Scientist: The target is an ACT domain-containing protein from Hyphomicrobiales: MTNLAQPFVLTLTCDDRAGIVAAVTSQLHVLDTNIVESNQYWDRATNCFFMRIAFTPSGETSADRIERGLAPVLGQFEMQGRLIDCRKVTS

The starting minibinder, 79 residues long, is: QQIFEFYTNENFNAVFADVARFVEKLPKALEGYAAYLSMRAGEEDGYLVADIEARLRFIRDGEERERTFDFRFRRRLPQ

In silico complex, binder last:
């Protein structure tokens, strides 16, 4: 990797419902972001859903714009979410 | 394990969403369903590449079964 874009990382948890992954990833597309890594897991026995997505913007943007754009999807599925702008995270 | 490779002009988010829709429909039909879905994107030999893996576990006729699907999508890098 010779060009490291500064990623956002989104983590989500909720009760499992149909269509979560497709809705989240489609909205990230609307927001002009590119997913670089995604991992999600769901289990009928526990009815739990977990998702972690790392993505980069295609152009200039802010965490605030991304959060506002994701809010309707998070609300639709009653998800608990956390967005990290990795350019602003320090050890 | 079977690997499917495709050239695409579509954004990888859209392709991943389509694969996710397919995987999510399976839990409603399968007893004991658990699923893991992942995507990792990168660059390879002048192409942008996305690798998508789905691992599905379920119970059929009292027996635990596992299915793995591996997809590779690639796009030409912009100049």
């Amino acid at each position: 990797m010779t060009n490291l874009a500064q990623p956002f990382v989104l983590t989500l948890t909720c009760d499992d419902r149909a269509g979560i992954v497709a809705a989240v990833t489609s909205q990230l597309h609307v927001l002009d972001t590119n997913i670089v890594e995604s991992n999600q897991y769901w289990d009928r026995a526990t009815n739990c859903f977990f998702m972690r997505i790392a993505f980069t913007p295609s152009g200039e943007t802010s965490a605030d714009r991304i959060e506002r754009g994701l809010a309707p999807v998070l609300g639709q599925f009653e998800m608990q979410g956390r967005l990290i702008d990795c350019r602003k995270v320090t050890s | 394990q079977q690997i499917f490779e495709f050239y695409t002009n579509e954004n990888f988010n859209a392709v991943f969403a389509d694969v996710a829709r397919f995987v999510e429909k399976l839990p409603k039909a399968l007893e004991g369903y658990a699923a893991y879905l992942s995507m990792r994107a990168g660059e390879e030999d002048g192409y942008l590449v996305a690798d998508i893996e789905a691992r599905l576990r379920f119970i059929r006729d009292g027996e635990e079964r596992e299915r793995t699907f591996d997809f590779r999508f690639r796009r030409r890098l912009p100049q």

Where do they meet?

Colleague: The binder's second strand pairs with the target strand running from T33 to W42. Its first helix lies against target V21, A22, T25 and H29 and reaches across to Q40 and W42. All structures and binding effects here come from evaluating computer-generated interfaces, and none is measured.

Scientist: I'm considering a variant with Y33->E and L37->H. Is it predicted to bind better or worse than the start?

Colleague: Far worse, with no reliable placement on the target. Both positions lie in the pairing strand, where binder Y33 makes a backbone hydrogen bond with target R44, and L37 pairs with and rests against target Q40. Polar replacements may suit this surface poorly, but either swap could be responsible.

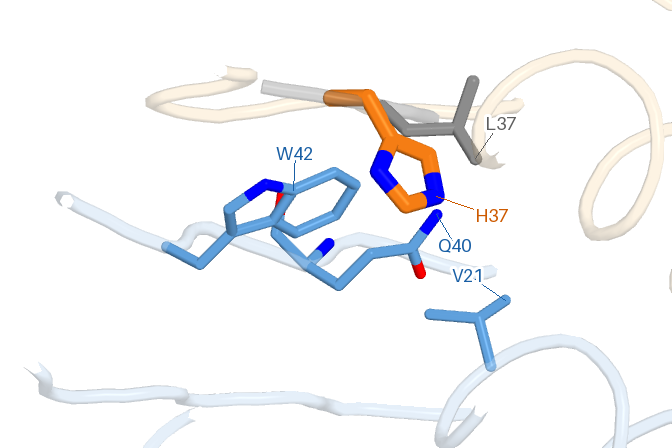
L37->H laid onto the earlier pose near target V21, Q40 and W42, with the old side chain gray, the new one orange and target residues blue. In every panel, a dashed line is a polar contact in that particular model; the discussion ignores those that don't recur across predictions.

Scientist: Is A20->M an improvement?

Colleague: No, it's a predicted step backward. Methionine touches target V21 just as alanine does. Binder S38 gains a hydrogen bond to target N39, but binder N11 loses one to target N34, and binder V23 leaves target W42. The longer side chain may nudge the helix out of place.

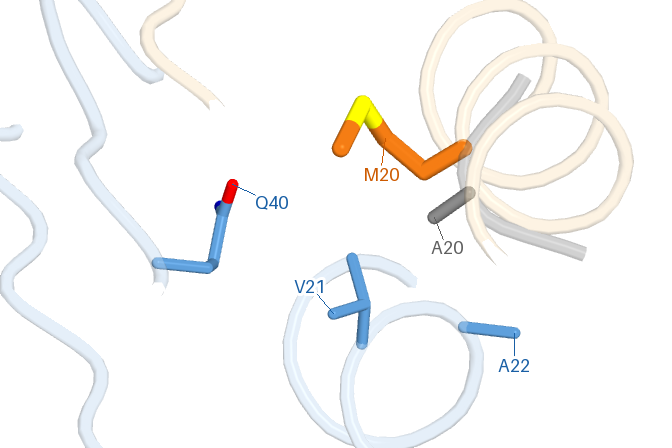
A20->M near target V21, A22 and Q40.

Scientist: Is V23->L with M39->Q deleterious?

Colleague: Yes, predicted binding falls sharply, and the model cannot settle on a complex. In the starting design, binder V23 touches target W42, while M39 lies against target I35 and pairs with target S38. A polar amide beside isoleucine could be costly, as could extra bulk beside tryptophan.

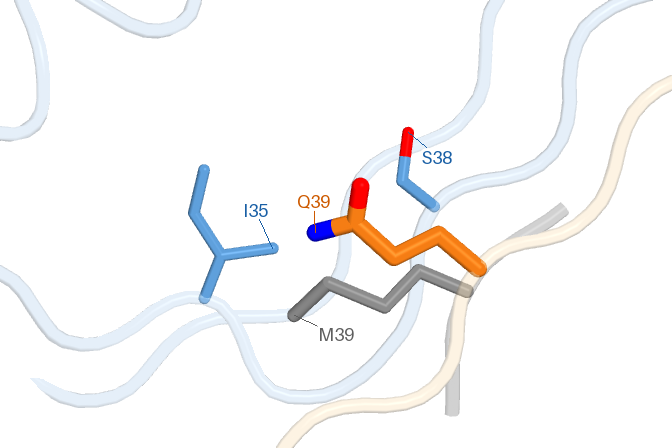
M39->Q near target I35 and S38.

Scientist: What happens to predicted affinity with S38->N in the binder?

Colleague: It rises, making this the running best. The serine only grazes target S38 and N39, whereas asparagine hydrogen-bonds to the backbone of the first and to the second. Its longer reach and amide group plausibly suit this polar patch. Binder A34 also meets target W42, while binder V23 and A35 lose that contact and Y33 loses its backbone bond to target R44.

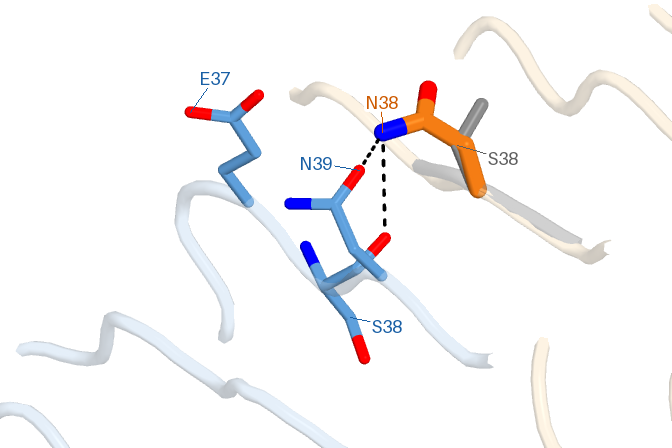
Binder S38->N beside target E37, S38 and N39.

Scientist: Is Y33->E alone likely to strengthen binding?

Colleague: No, it probably weakens it greatly, and no trustworthy pose emerges. In the running best, the tyrosine rests against target R44. Glutamate might seem a natural partner for arginine, but it removes the aromatic surface and is less favorable in a strand. It could account for the earlier double swap's outcome, though that doesn't clear L37->H.

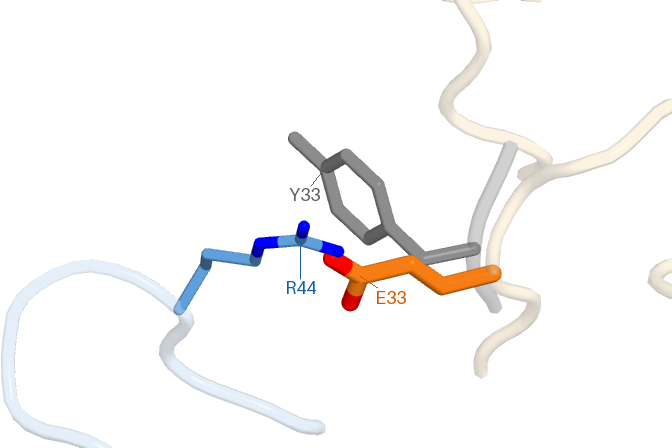
Y33->E laid onto the earlier pose beside target R44.

Scientist: Would A35->L with N38->S bind better or worse than the running best?

Colleague: Worse, by prediction. Binder position 35 keeps its backbone bond with target W42. Serine at 38 still touches target N39 but gives up asparagine's hydrogen bonds, and binder A34 leaves target W42. The reversion is a reasonable suspect, since it undoes the earlier gain.

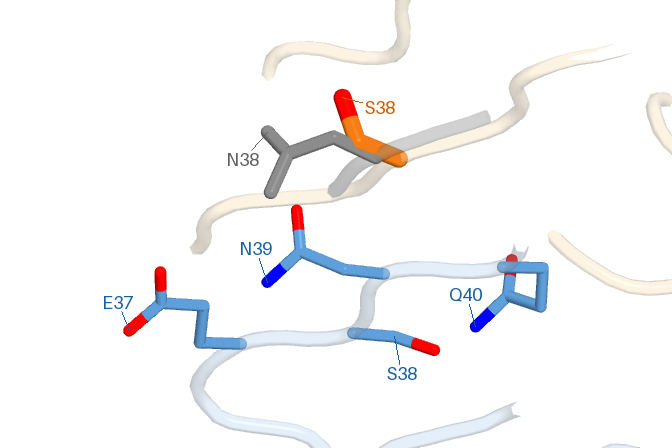
Binder N38->S beside target E37, S38, N39 and Q40.

Scientist: Does A34->G with N38->Y improve on the running best?

Colleague: No, predicted binding slips. Glycine hardly reaches target W42, which alanine contacts, and it tends to loosen strands. Tyrosine lies against target E37 and N39 and hydrogen-bonds to E37, replacing asparagine's bonds. The new contacts apparently don't cover the combined cost.

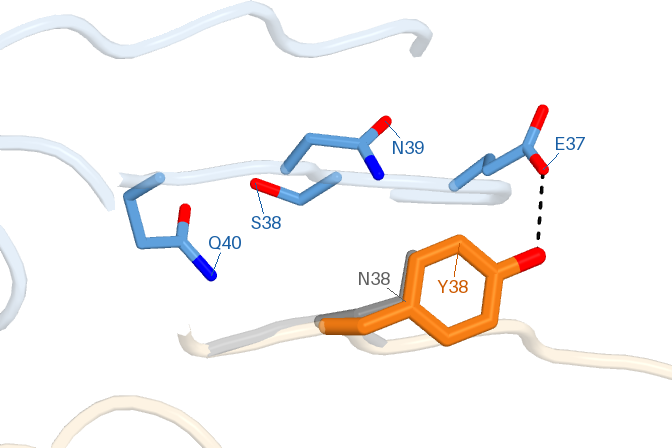
Binder N38->Y beside target E37, S38, N39 and Q40.

Scientist: Does A14->L with N38->S harm binding?

Colleague: No, it is predicted to be about neutral, so the running best stands. Binder A14 has no lasting target contact, but leucine reaches the ring of target H29. Serine again forfeits asparagine's hydrogen bonds. A gain on the helix may be cancelling a loss on the strand.

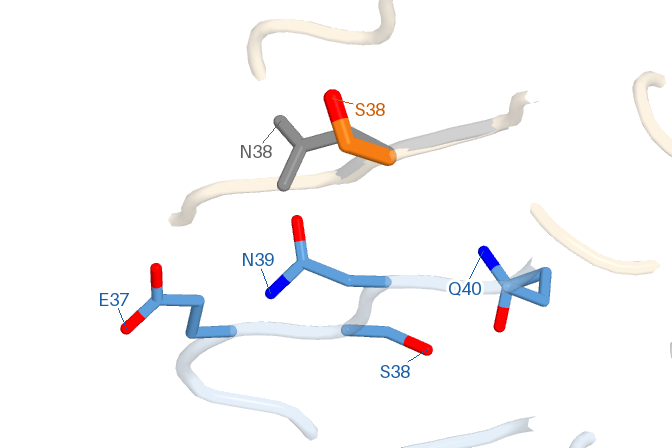
Binder N38->S near target E37, S38, N39 and Q40.

Scientist: How does predicted affinity respond to A17->D with L37->F?

Colleague: It falls steeply, leaving no dependable binding arrangement. Binder A17 sits against target A22 and T25, where aspartate would probably bury a charge. Binder L37 pairs with target Q40 and touches W42, where a rigid phenyl ring might not fit. Either could explain the result.

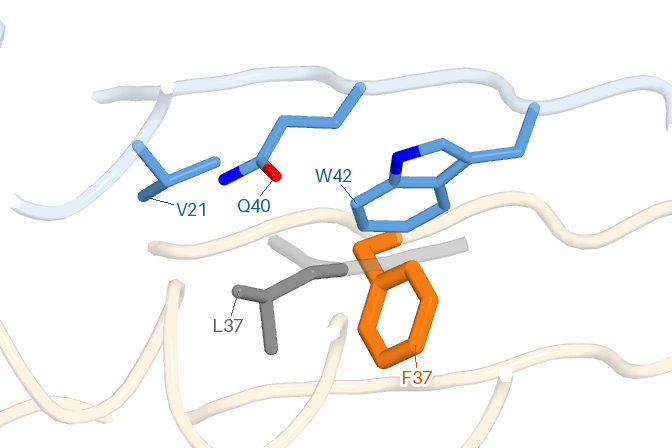
L37->F near target V21, Q40 and W42.

Scientist: Is L37->A with N38->S likely to tighten binding?

Colleague: No, it is expected to be much weaker. Alanine keeps the backbone pairing with target Q40 and touches that residue, but loses leucine's contact with W42. Serine retains a hydrogen bond to target N39, while binder A34 and Y36 leave target W42 and Y41. The drop exceeds those of the earlier reversion variants, suggesting that leucine's bulk matters.

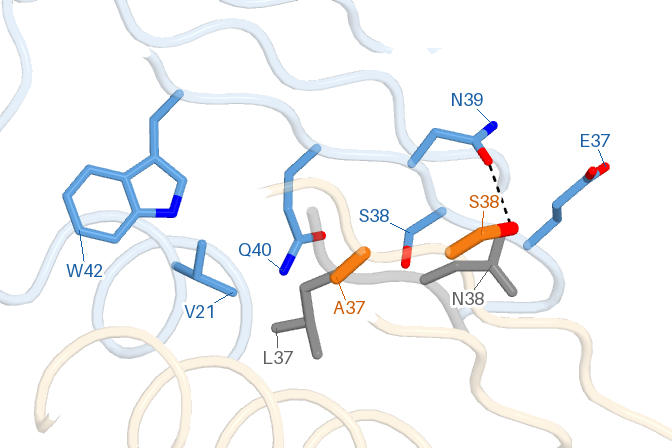
Binder L37->A and N38->S near target V21, N39, Q40 and W42.

Scientist: Suppose I order A20->G with E24->M. Better or worse?

Colleague: Far worse in the prediction. Glycine gives up the contact with target V21 and can destabilize a helix. Methionine reaches target W42 but cannot keep glutamate's hydrogen bond to the backbone of target G19. Both swaps remove a hold on the start of the target helix, so the blame can't be divided.

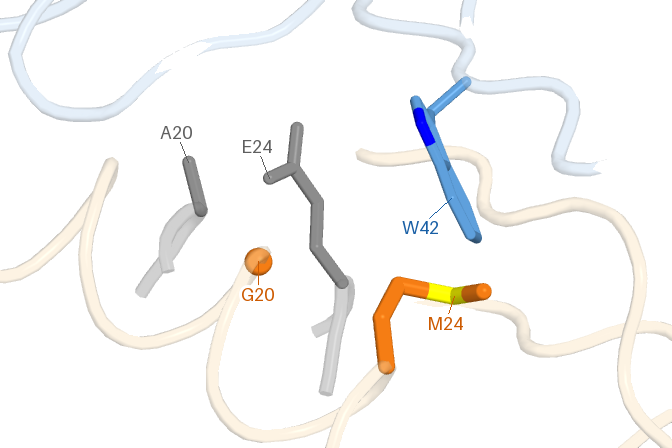
E24->M and A20->G with target W42, the old binder laid onto the new pose.

Scientist: Is A34->I with A35->L an advance on the running best?

Colleague: Yes, a predicted improvement, and both swaps carry forward. Isoleucine keeps position 34 against target W42, and leucine keeps the backbone bond to it. Binder L37 adds a hydrogen bond to target Q40, and binder N38 settles against target N39. The larger hydrophobic residues may cover the tryptophan better or steady the strand, as isoleucine often does, but neither is tested alone.

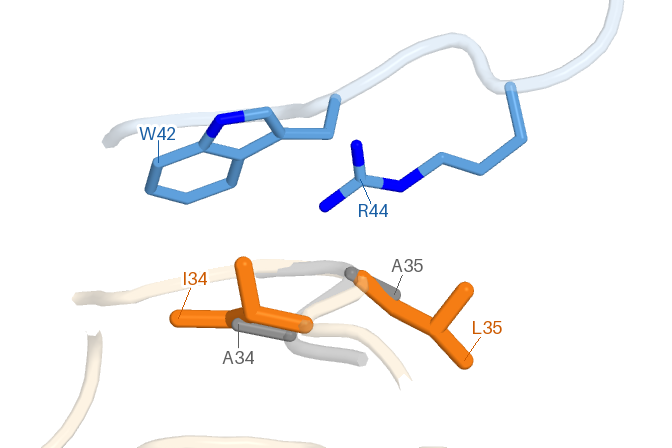
A34->I and A35->L near target W42 and R44.

Scientist: Is A14->L with E63->V detrimental?

Colleague: No, it is predicted to be advantageous and becomes the running best. Leucine again reaches target H29, now with binder N38 retained, although binder R21 loses a hydrogen bond to target S26. Position 63, on the fourth strand, makes no stable target contact with either residue. Leucine offers the more direct explanation, but valine could help through the binder's fold.

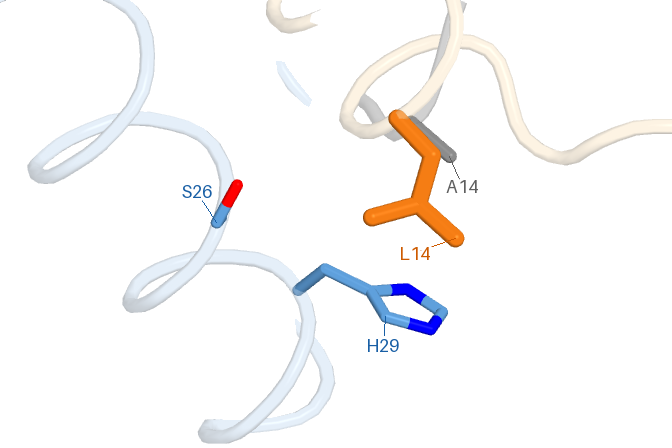
A14->L near target S26 and H29.

Scientist: Describe the change in predicted affinity from N38->S with M39->A.

Colleague: It falls a long way. Serine still hydrogen-bonds to target N39, though with less side-chain contact, and alanine keeps the backbone pairing with target S38. Farther off, binder N11 leaves target H29 and binder N13 stops resting on target I35, despite new contacts along the helix. Methionine may be filling space that keeps this region seated.

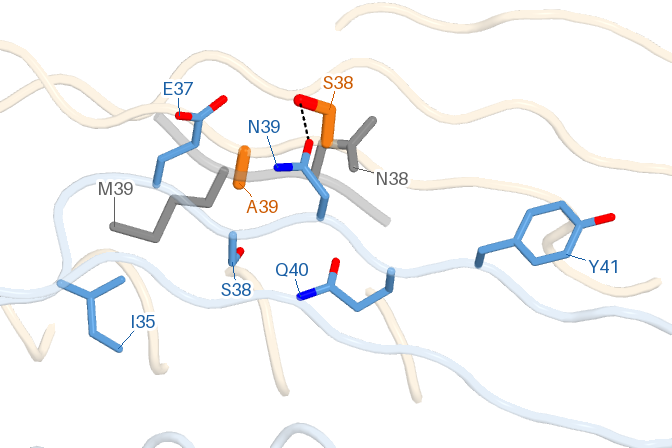
Binder N38->S and M39->A near target I35, E37, S38 and N39.

Scientist: Should R21->I with N38->S strengthen binding?

Colleague: No, it probably weakens it substantially. Binder R21 touches target A22, which the shorter isoleucine doesn't. Binder F16 and A17 also lose target V21 and A22, respectively, while serine keeps only its hydrogen bond to target N39. The helix seems to shift, though the reversion may share responsibility.

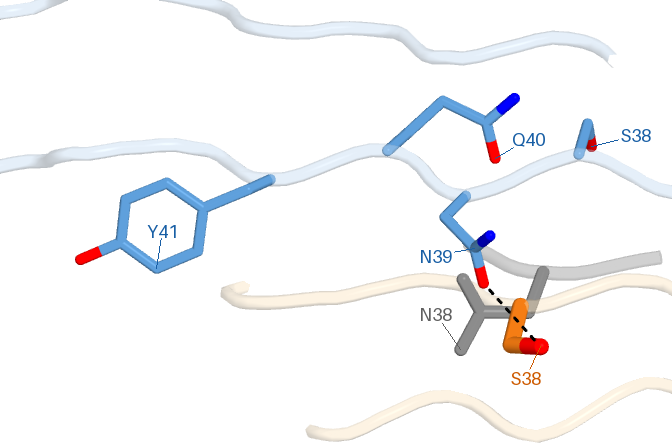
Binder N38->S near target S38, N39, Q40 and Y41.

Scientist: Would M39->A with A41->I come out ahead of the running best or behind it?

Colleague: Far behind in predicted binding. Both positions keep their backbone pairing, and isoleucine touches target I35 as well as V36. Yet binder N11 no longer rests on target H29, and binder N13 and L37 lose hydrogen bonds to target I35 and Q40. Both variants containing M39->A fare badly, which hints that methionine's size matters even with the backbone bonds intact.

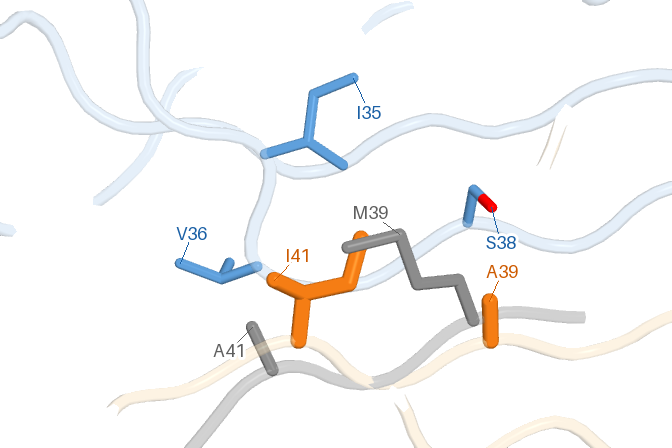
M39->A and A41->I near target I35, V36 and S38.

Scientist: Which design is best overall?

Colleague: The one carrying A14->L, A34->I, A35->L, S38->N and E63->V. It has a confidently modelled interface and is predicted to bind far better than the start: QQIFEFYTNENFNLVFADVARFVEKLPKALEGYILYLNMRAGEEDGYLVADIEARLRFIRDGVERERTFDFRFRRRLPQ

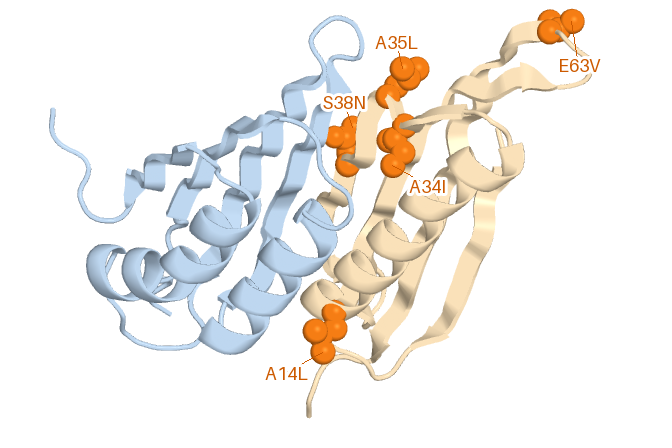
The final complex, with the target pale blue, the binder pale orange and side chains that differ from the start as orange spheres.

Scientist: So what does this target want from a binder?

Colleague: The predictions favor a strand paired along target V36 to R44, with a helix alongside. On that binder strand, they favor aromatic Y33 against target R44, hydrophobic I34 and L35 around target W42, leucine at 37, methionine at 39, and an asparagine amide at 38 facing target N39.

On the helical side, they favor L14 against target H29, with small alanines at 17 and 20 facing target A22 and V21. The best design also keeps N11 and N13 at target H29, F16 across the target's helix and strand, R21 at target A22, and E24 bonded to the backbone of target G19.

The clearest things to avoid are glutamate at binder position 33 and methionine at 20. Paired swaps also argue, less directly, against glycine at 20 or 34, charge at 17, isoleucine at 21, and shrinking or adding polarity to 37 or 39. Intact backbone pairing is not enough in these predictions, which also favor side chains that fit the surface around it.